Editing a nanobody against an N-acetylmuramoyl-L-alanine amidase domain-containing protein

The target is a bacterial N-acetylmuramoyl-L-alanine amidase domain-containing protein.

Target sequence: MRKINKIIVHCSDSDIEAHQDISVIDYWHRERGFAMVGYHYFITWDGTIQKGRDLERVGAHCVGQNADSIGICLGGRHKFTKVQFTTLKALLFDLITRFNLRTTDVYPHNHFDKNKTCPNFDLDKI

Starting nanobody, numbered sequentially along the chain: QVQLVESGGGLVQAGGSLRLSCAASRSSPFILLMGWYRQAPGKQRELVADILPFGRPEYADSVKGRFTIARDNAKNTAYLQMNSLKPEDTAVYYCNAVIRRDTLRLLWGQGTQVTVSS

This is the structural model for those sequences.
């Protein structure tokens, strides 16, 4: 198992209902030249958790940070649901516990990419 | 298959109390989060309260100080004590849980009606 030091939270940058499915993200990422979806988890508007890459695999979601991180993506750009945040809270608790992390090891994507607003919600409120 | 079985709803006068229960139908998978959402006619489903295994509960602002969530991990059951009920609390209350089996899943109960009369 690779060393996991952090969790990075993203959004899909789309408020289109049909895009609430990791298979769409997978299609976008393959069109960009990735082998598959770059995230490890995707959370749809109804709070459903969809698996991306296995946790043993290095993601493709944050340049320079992929080797030792888990990527979680919430479907949305400006519209997010409370149940997405309920599910995210539970997922973060599970991963923090499993990988012996701290809450301060959870980062919004724009922490590492200052030119972006991703994930477009306040992670500190989670 | 894990199912959430809800009980404890009903009709109560304003100022009264009810206690909701939500039990997982099988002995565990690991239950990460248990809680309730509610939905009144014509409104969107909203969080009421939830709780992590060892964490502090979260409450909607509208119920803080009146509602208390607790869980009994040995029974895989959560309880929502609802005190000082108001007509505005009238809704269908849906238990929810996030469980870990092989993967994480969000589950919903069938819903239970709570009606608070004036």
């Amino acid at each position: 198992m690779r060393k996991i030091n952090k969790i990075i939270v993203h959004c899909s940058d789309s408020d289109i209902e049909a895009h609430q499915d990791i298979s769409v993200i997978d299609y976008w990422h393959r069109e960009r030249g990735f082998a598959m979806v770059g995230y490890h988890y995707f959370i749809t508007w109804d709070g459903t958790i969809q698996k991306g890459r296995d946790l043993e695999r290095v993601g493709a979601h944050c340049v320079g940070q992929n080797a030792d991180s888990i990527g979680i993506c919430l479907g949305g750009r400006h519209k997010f649901t409370k149940v997405q945040f309920t599910t995210l809270k539970a997922l973060l608790f599970d991963l923090i516990t499993r990988f012996n992390l701290r809450t301060t090891d959870v980062y919004p994507h724009n922490h590492f990419d200052k030119n972006k607003t991703c994930p477009n919600f306040d992670l500190d409120k989670i | 298959q894990v199912q959430l079985v809800e009980s404890g709803g009903g009709l109560v006068q304003a100022g009264g109390s009810l206690r909701l229960s939500c039990a997982a139908s099988r002995s565990s998978p690991f239950i990460l989060l248990m809680g309730w959402y509610r939905q009144a006619p014509g409104k969107q489903r909203e969080l009421v309260a939830d709780i992590l295994p060892f964490g502090r509960p979260e409450y909607a602002d509208s119920v803080k100080g009146r509602f208390t969530i607790a869980r009994d991990n040995a029974k895989n059951t959560a309880y929502l004590q609802m005190n000082s009920l108001k007509p505005e609390d009238t809704a269908v209350y849906y238990c929810n849980a996030v469980i870990r089996r092989d993967t994480l899943r969000l589950l919903w109960g069938q819903g239970t009606q709570v009606t608070v009369s004036s």

Every structure and effect described here is predicted, and none is measured.

The starting design serves as the reference, the best design so far, on which each step is built. Try L104R, and binding to the target drops sharply, per model. Binder L104, in CDR3, rests against target I49 and L91, whereas the arginine variant cannot be placed reliably. A charged side chain probably suits this nonpolar patch poorly. The reference keeps L104.

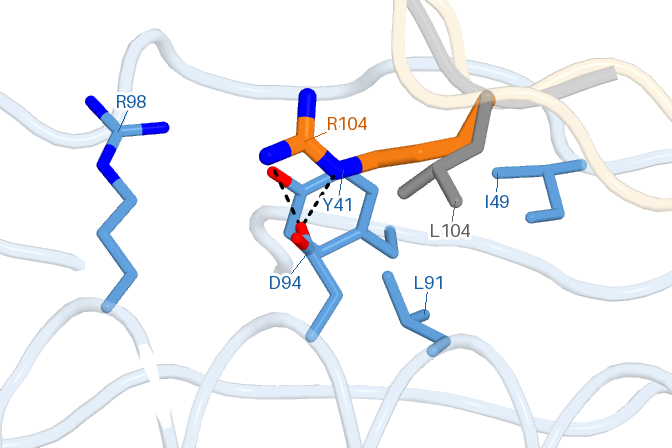
L104R near target Y41, I49, L91, D94 and R98, with the old side chain gray, the new one orange and target residues blue. Only one of the repeated predictions is pictured each time, with dashes for its possible hydrogen bonds; the text follows the consensus of the predictions, so the two can differ.

According to the prediction, L52F makes the binder much worse at holding the target. In CDR2, leucine lies against target K89 and F93. Phenylalanine keeps both and reaches target A90, but binder L33 loses A90, and binder Y37 loses its hydrogen bond to the backbone of target V83. The larger ring may displace its neighbors, and the edit is dropped.

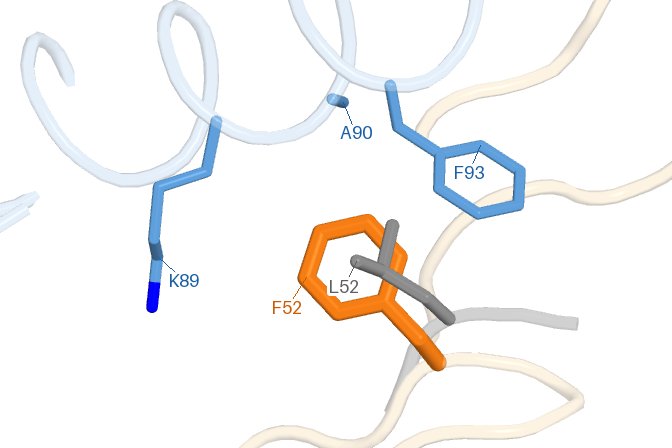
L52F beside target K89, A90 and F93.

If the binder takes on L32W + L52Y + N96K, its engagement with the target will likely be severely impaired. In the reference, CDR1 residue L32 meets target F93 and D94, binder L52 meets target K89 and F93, and CDR3 residue N96 only grazes target T86. The variant has no dependable placement. Crowding by two new rings is plausible, but no single edit can be blamed, and none is kept.

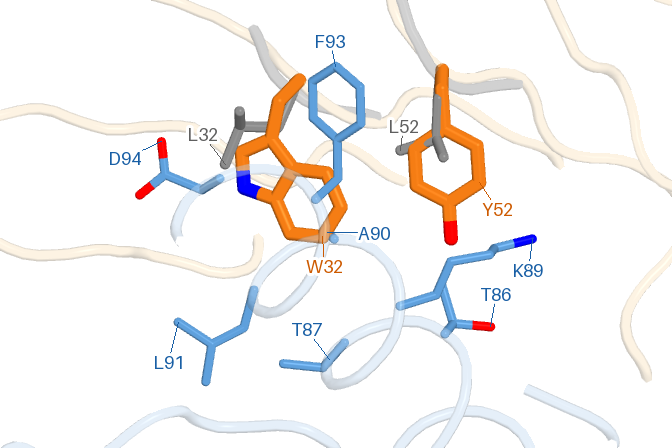
L32W + L52Y overlaid on the reference pose, near target K89, A90, F93 and D94.

Introduce D50G + P53Y + L106M and what you get is a steep decline in predicted binding. In CDR2, D50 forms a salt bridge with target K89 and P53 touches target F93, while CDR3 residue L106 sits against target G47. The variant's contacts are too uncertain to read. Glycine cannot make the salt bridge, which may matter, though the other edits could contribute. The reference stands.

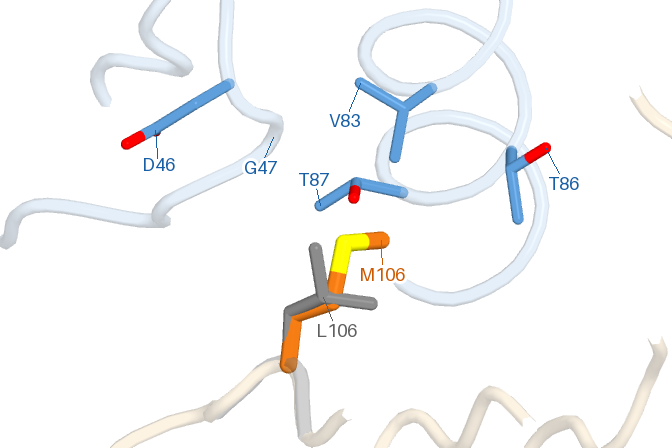
L106M overlaid on the reference pose, near target D46, G47, V83, T86 and T87.

Try P53L + E58D + T103I, and modelled binding holds about steady. Binder L53 touches target F93 as proline does, and neighboring binder F54 joins it. The shorter D58, in CDR2, keeps the salt bridge to target K89 but loses the one to K82. In CDR3, I103 leans on target K51, which threonine only brushes. Gains and losses may cancel, or each may be small. These edits are not carried forward.

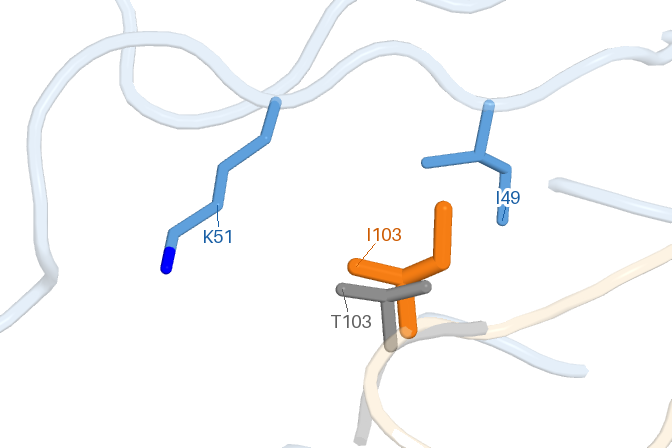
T103I beside target I49 and K51.

The prediction is that V98T leaves the binder far worse at holding the target. Both side chains touch target A90 from CDR3, but in the variant, framework residue Y37 loses its packing against target K82 and its hydrogen bond to the backbone of target V83. Threonine is close to valine in size, so the likely difficulty is a hydroxyl replacing a methyl against a nonpolar surface. V98 stays.

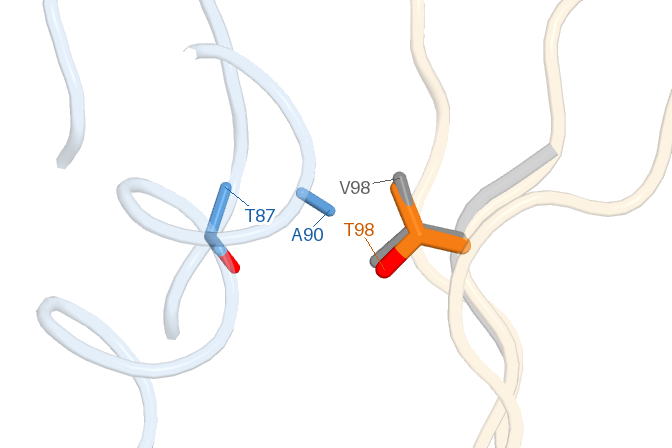
V98T beside target T87 and A90.

With L32Y + E58D + V98S, the binder's engagement will likely be greatly impaired. In the reference, binder L32 contacts target F93 and D94, binder E58 pairs with target K82 and K89, and binder V98 covers target A90. No trustworthy arrangement emerges for the variant. Serine repeats the polar change of the previous step and is a reasonable suspect, but its effect is not isolated. All three edits are discarded.

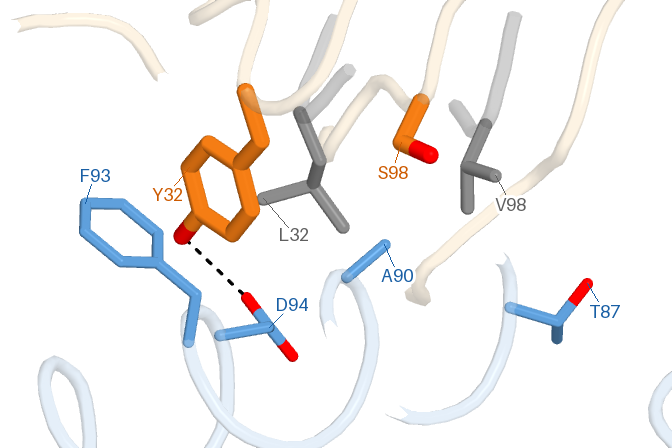
L32Y + V98S near target T87, A90, F93 and D94.

Introduce L104Y and you get an improvement in predicted binding. Tyrosine retains leucine's contacts with target I49 and L91, extends to Y41 and D94, and hydrogen bonds to target D94 and R98. Binder L32 loses touch with target F93. Unlike arginine, tyrosine seems to match both parts of this site, offering a ring to the nonpolar patch and a hydroxyl to its charged edge. This design becomes the reference.

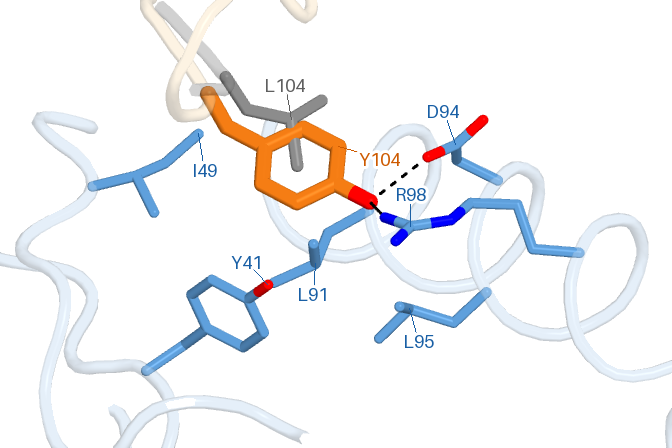
L104Y among target Y41, I49, L91, D94, L95 and R98.

Try L33S + V98E + Y104N, and binding falls steeply, per model. The edits replace CDR1 residue L33, which covers target T86 and A90, binder V98, also on A90, and the newly added tyrosine with its packing and hydrogen bonds. The variant's position on the target is unresolved. Trading so much nonpolar surface for polar or charged groups probably undermines the core of the interface. The reference is unchanged.

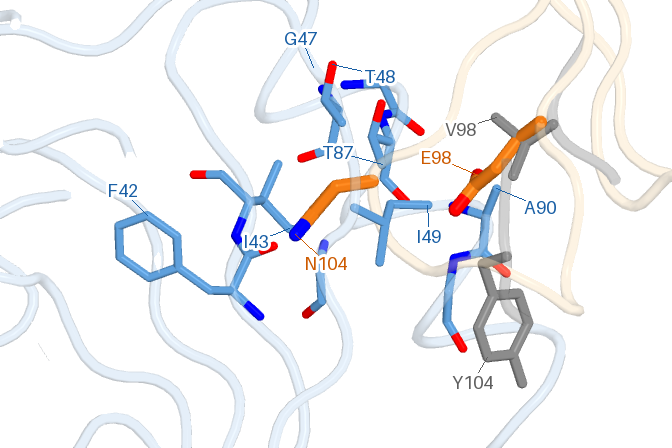
V98E + Y104N overlaid on the reference pose, near target I49, T87, A90 and L91.

According to the prediction, T103D makes the binder no better or worse at holding the target. Threonine hardly reaches target K51, while aspartate lies against it and forms a salt bridge. The added contact brings no clear benefit, perhaps because water competes for both charges. The reference keeps T103.

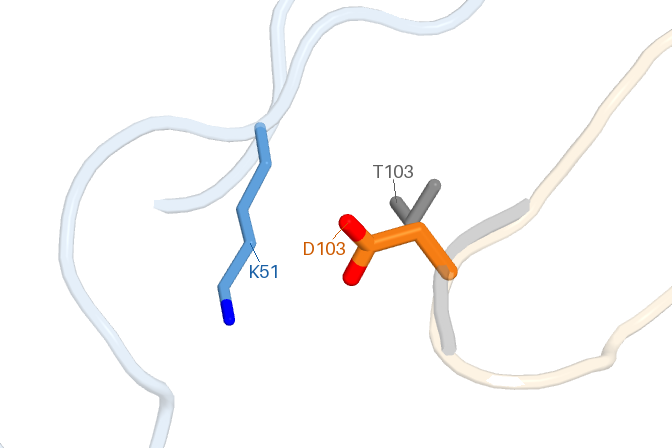
T103D beside target K51.

If the binder takes on L32N, its engagement will likely be impaired. In the current reference, leucine touches target A90 and D94. Asparagine keeps A90 and hydrogen bonds to its backbone, but gives up D94. Binder L33, Y37 and L52 lose packing against target T86, K82 and K89, respectively, and binder R56 approaches the similarly charged K89. These changes appear to outweigh new contacts from binder F30 to target D94 and binder Y104 to target L95. L32 stays.

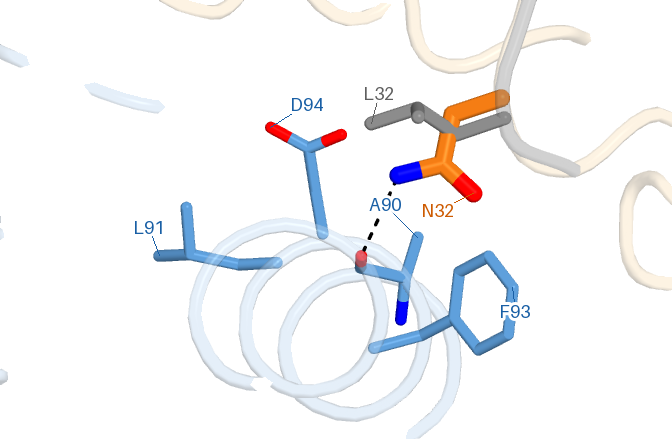
L32N near target A90, L91, F93 and D94.

Introduce S28N + P53L + F54S and the result is a gain in computed binding. Position 28, in CDR1, has no consistent target contact with either side chain. Binder positions 53 and 54 touch target F93 both before and after, and binder L32 regains its contact with that ring. CDR2 may settle differently around F93, but no edit can take the credit alone, and P53L earlier brings no net gain with other partners. All three edits enter the reference.

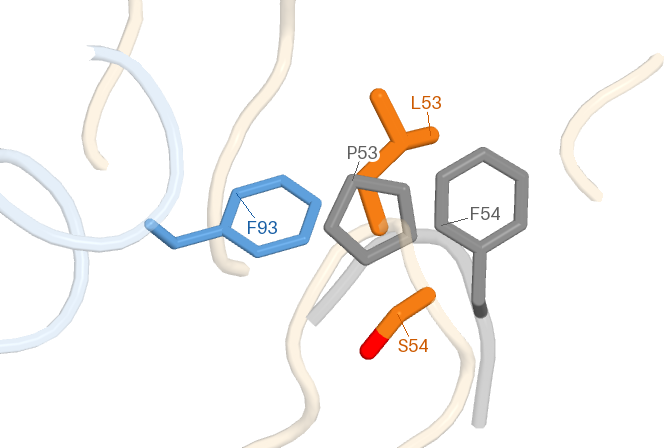
P53L + F54S beside target F93.

Try R105Q, and binding holds steady, per model. This CDR3 arginine only skims target I49, and glutamine makes no lasting contact, suggesting that the side chain contributes little. R105 is retained.

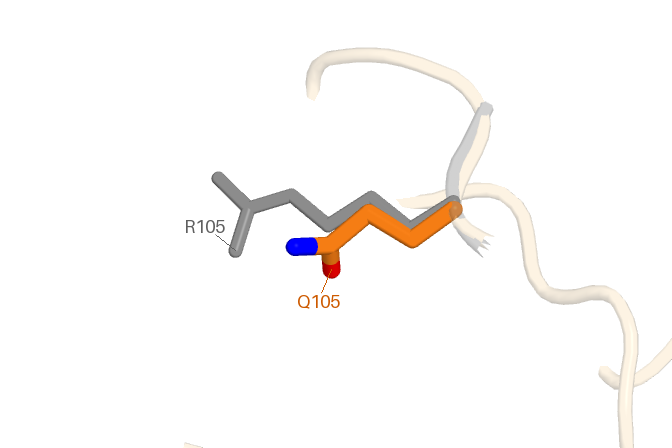
R105Q, with no target residue close enough to be drawn.

By the prediction, S54T leaves the binder about equally good at holding the target. Serine and threonine both rest against target F93, and the extra methyl group finds no new partner. The reference keeps S54.

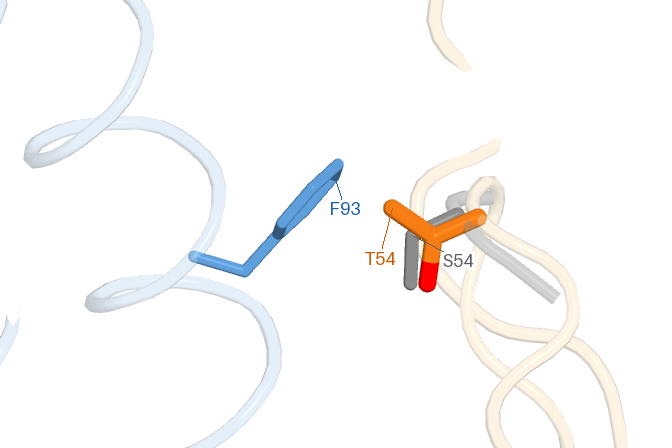
S54T beside target F93.

If the binder takes on S54A, its engagement will likely be preserved. Alanine maintains serine's contact with target F93, so the hydroxyl seems dispensable. With no clear gain, the edit is not adopted.

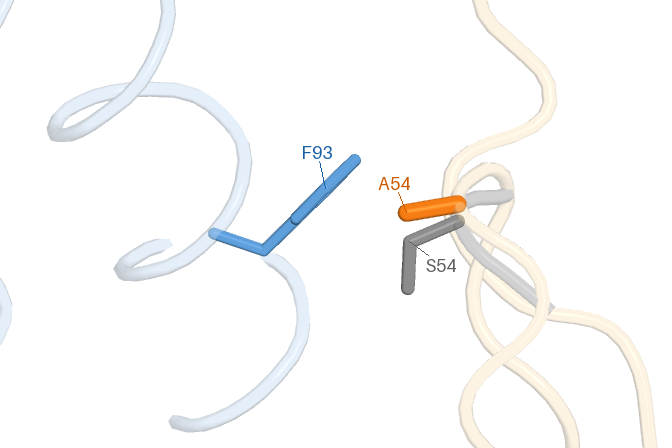
S54A beside target F93.

The best design overall carries S28N + P53L + F54S + L104Y. It is predicted to bind far better than the starting nanobody, and its interface is modelled with confidence.

Final sequence: QVQLVESGGGLVQAGGSLRLSCAASRSNPFILLMGWYRQAPGKQRELVADILLSGRPEYADSVKGRFTIARDNAKNTAYLQMNSLKPEDTAVYYCNAVIRRDTYRLLWGQGTQVTVSS

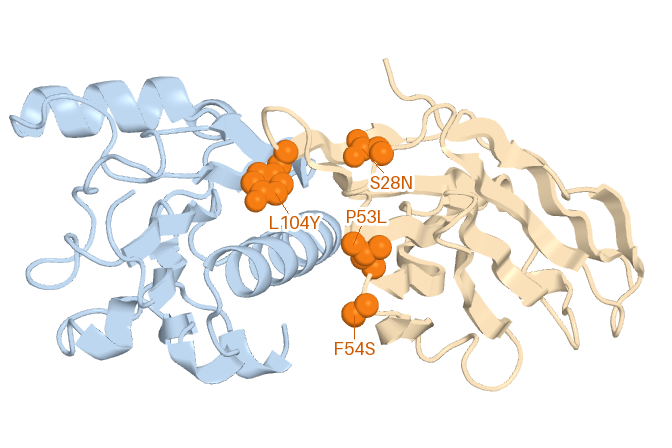
The final complex, with the target pale blue, the binder pale orange and side chains that differ from the start as orange spheres.

The predictions favor a binder that covers the target's helical face from K82 to R98 with nonpolar side chains, flanked by polar partners. The clearest single gain is tyrosine at binder position 104, which packs against target Y41, I49 and L91 while hydrogen bonding to D94 and R98. Around target A90 and F93, they favor keeping the aliphatic binder residues L32, L52 and V98, and probably L33. Binder L53 with a small residue at 54 also fits, as seen in combination with N28, and serine, threonine and alanine serve about equally at 54.

The modelled interface also rests on binder Y37, which hydrogen bonds to target V83 and T86, and on binder L47, L106 and W108, which touch target K82, G47 and V83, respectively. Binder D50 and E58 supply negative charge for target K89, with E58 also reaching K82, and binder R100 pairs with target D94. None of these is edited alone, so their individual worth is uncertain.

The predictions argue against arginine at binder position 104, polar replacements at 32 or 98, and an aromatic ring at 52. They show little to gain from the edits tried at 103 and 105, even a new salt bridge, and they disfavor a new contact that comes at the expense of the surrounding packing.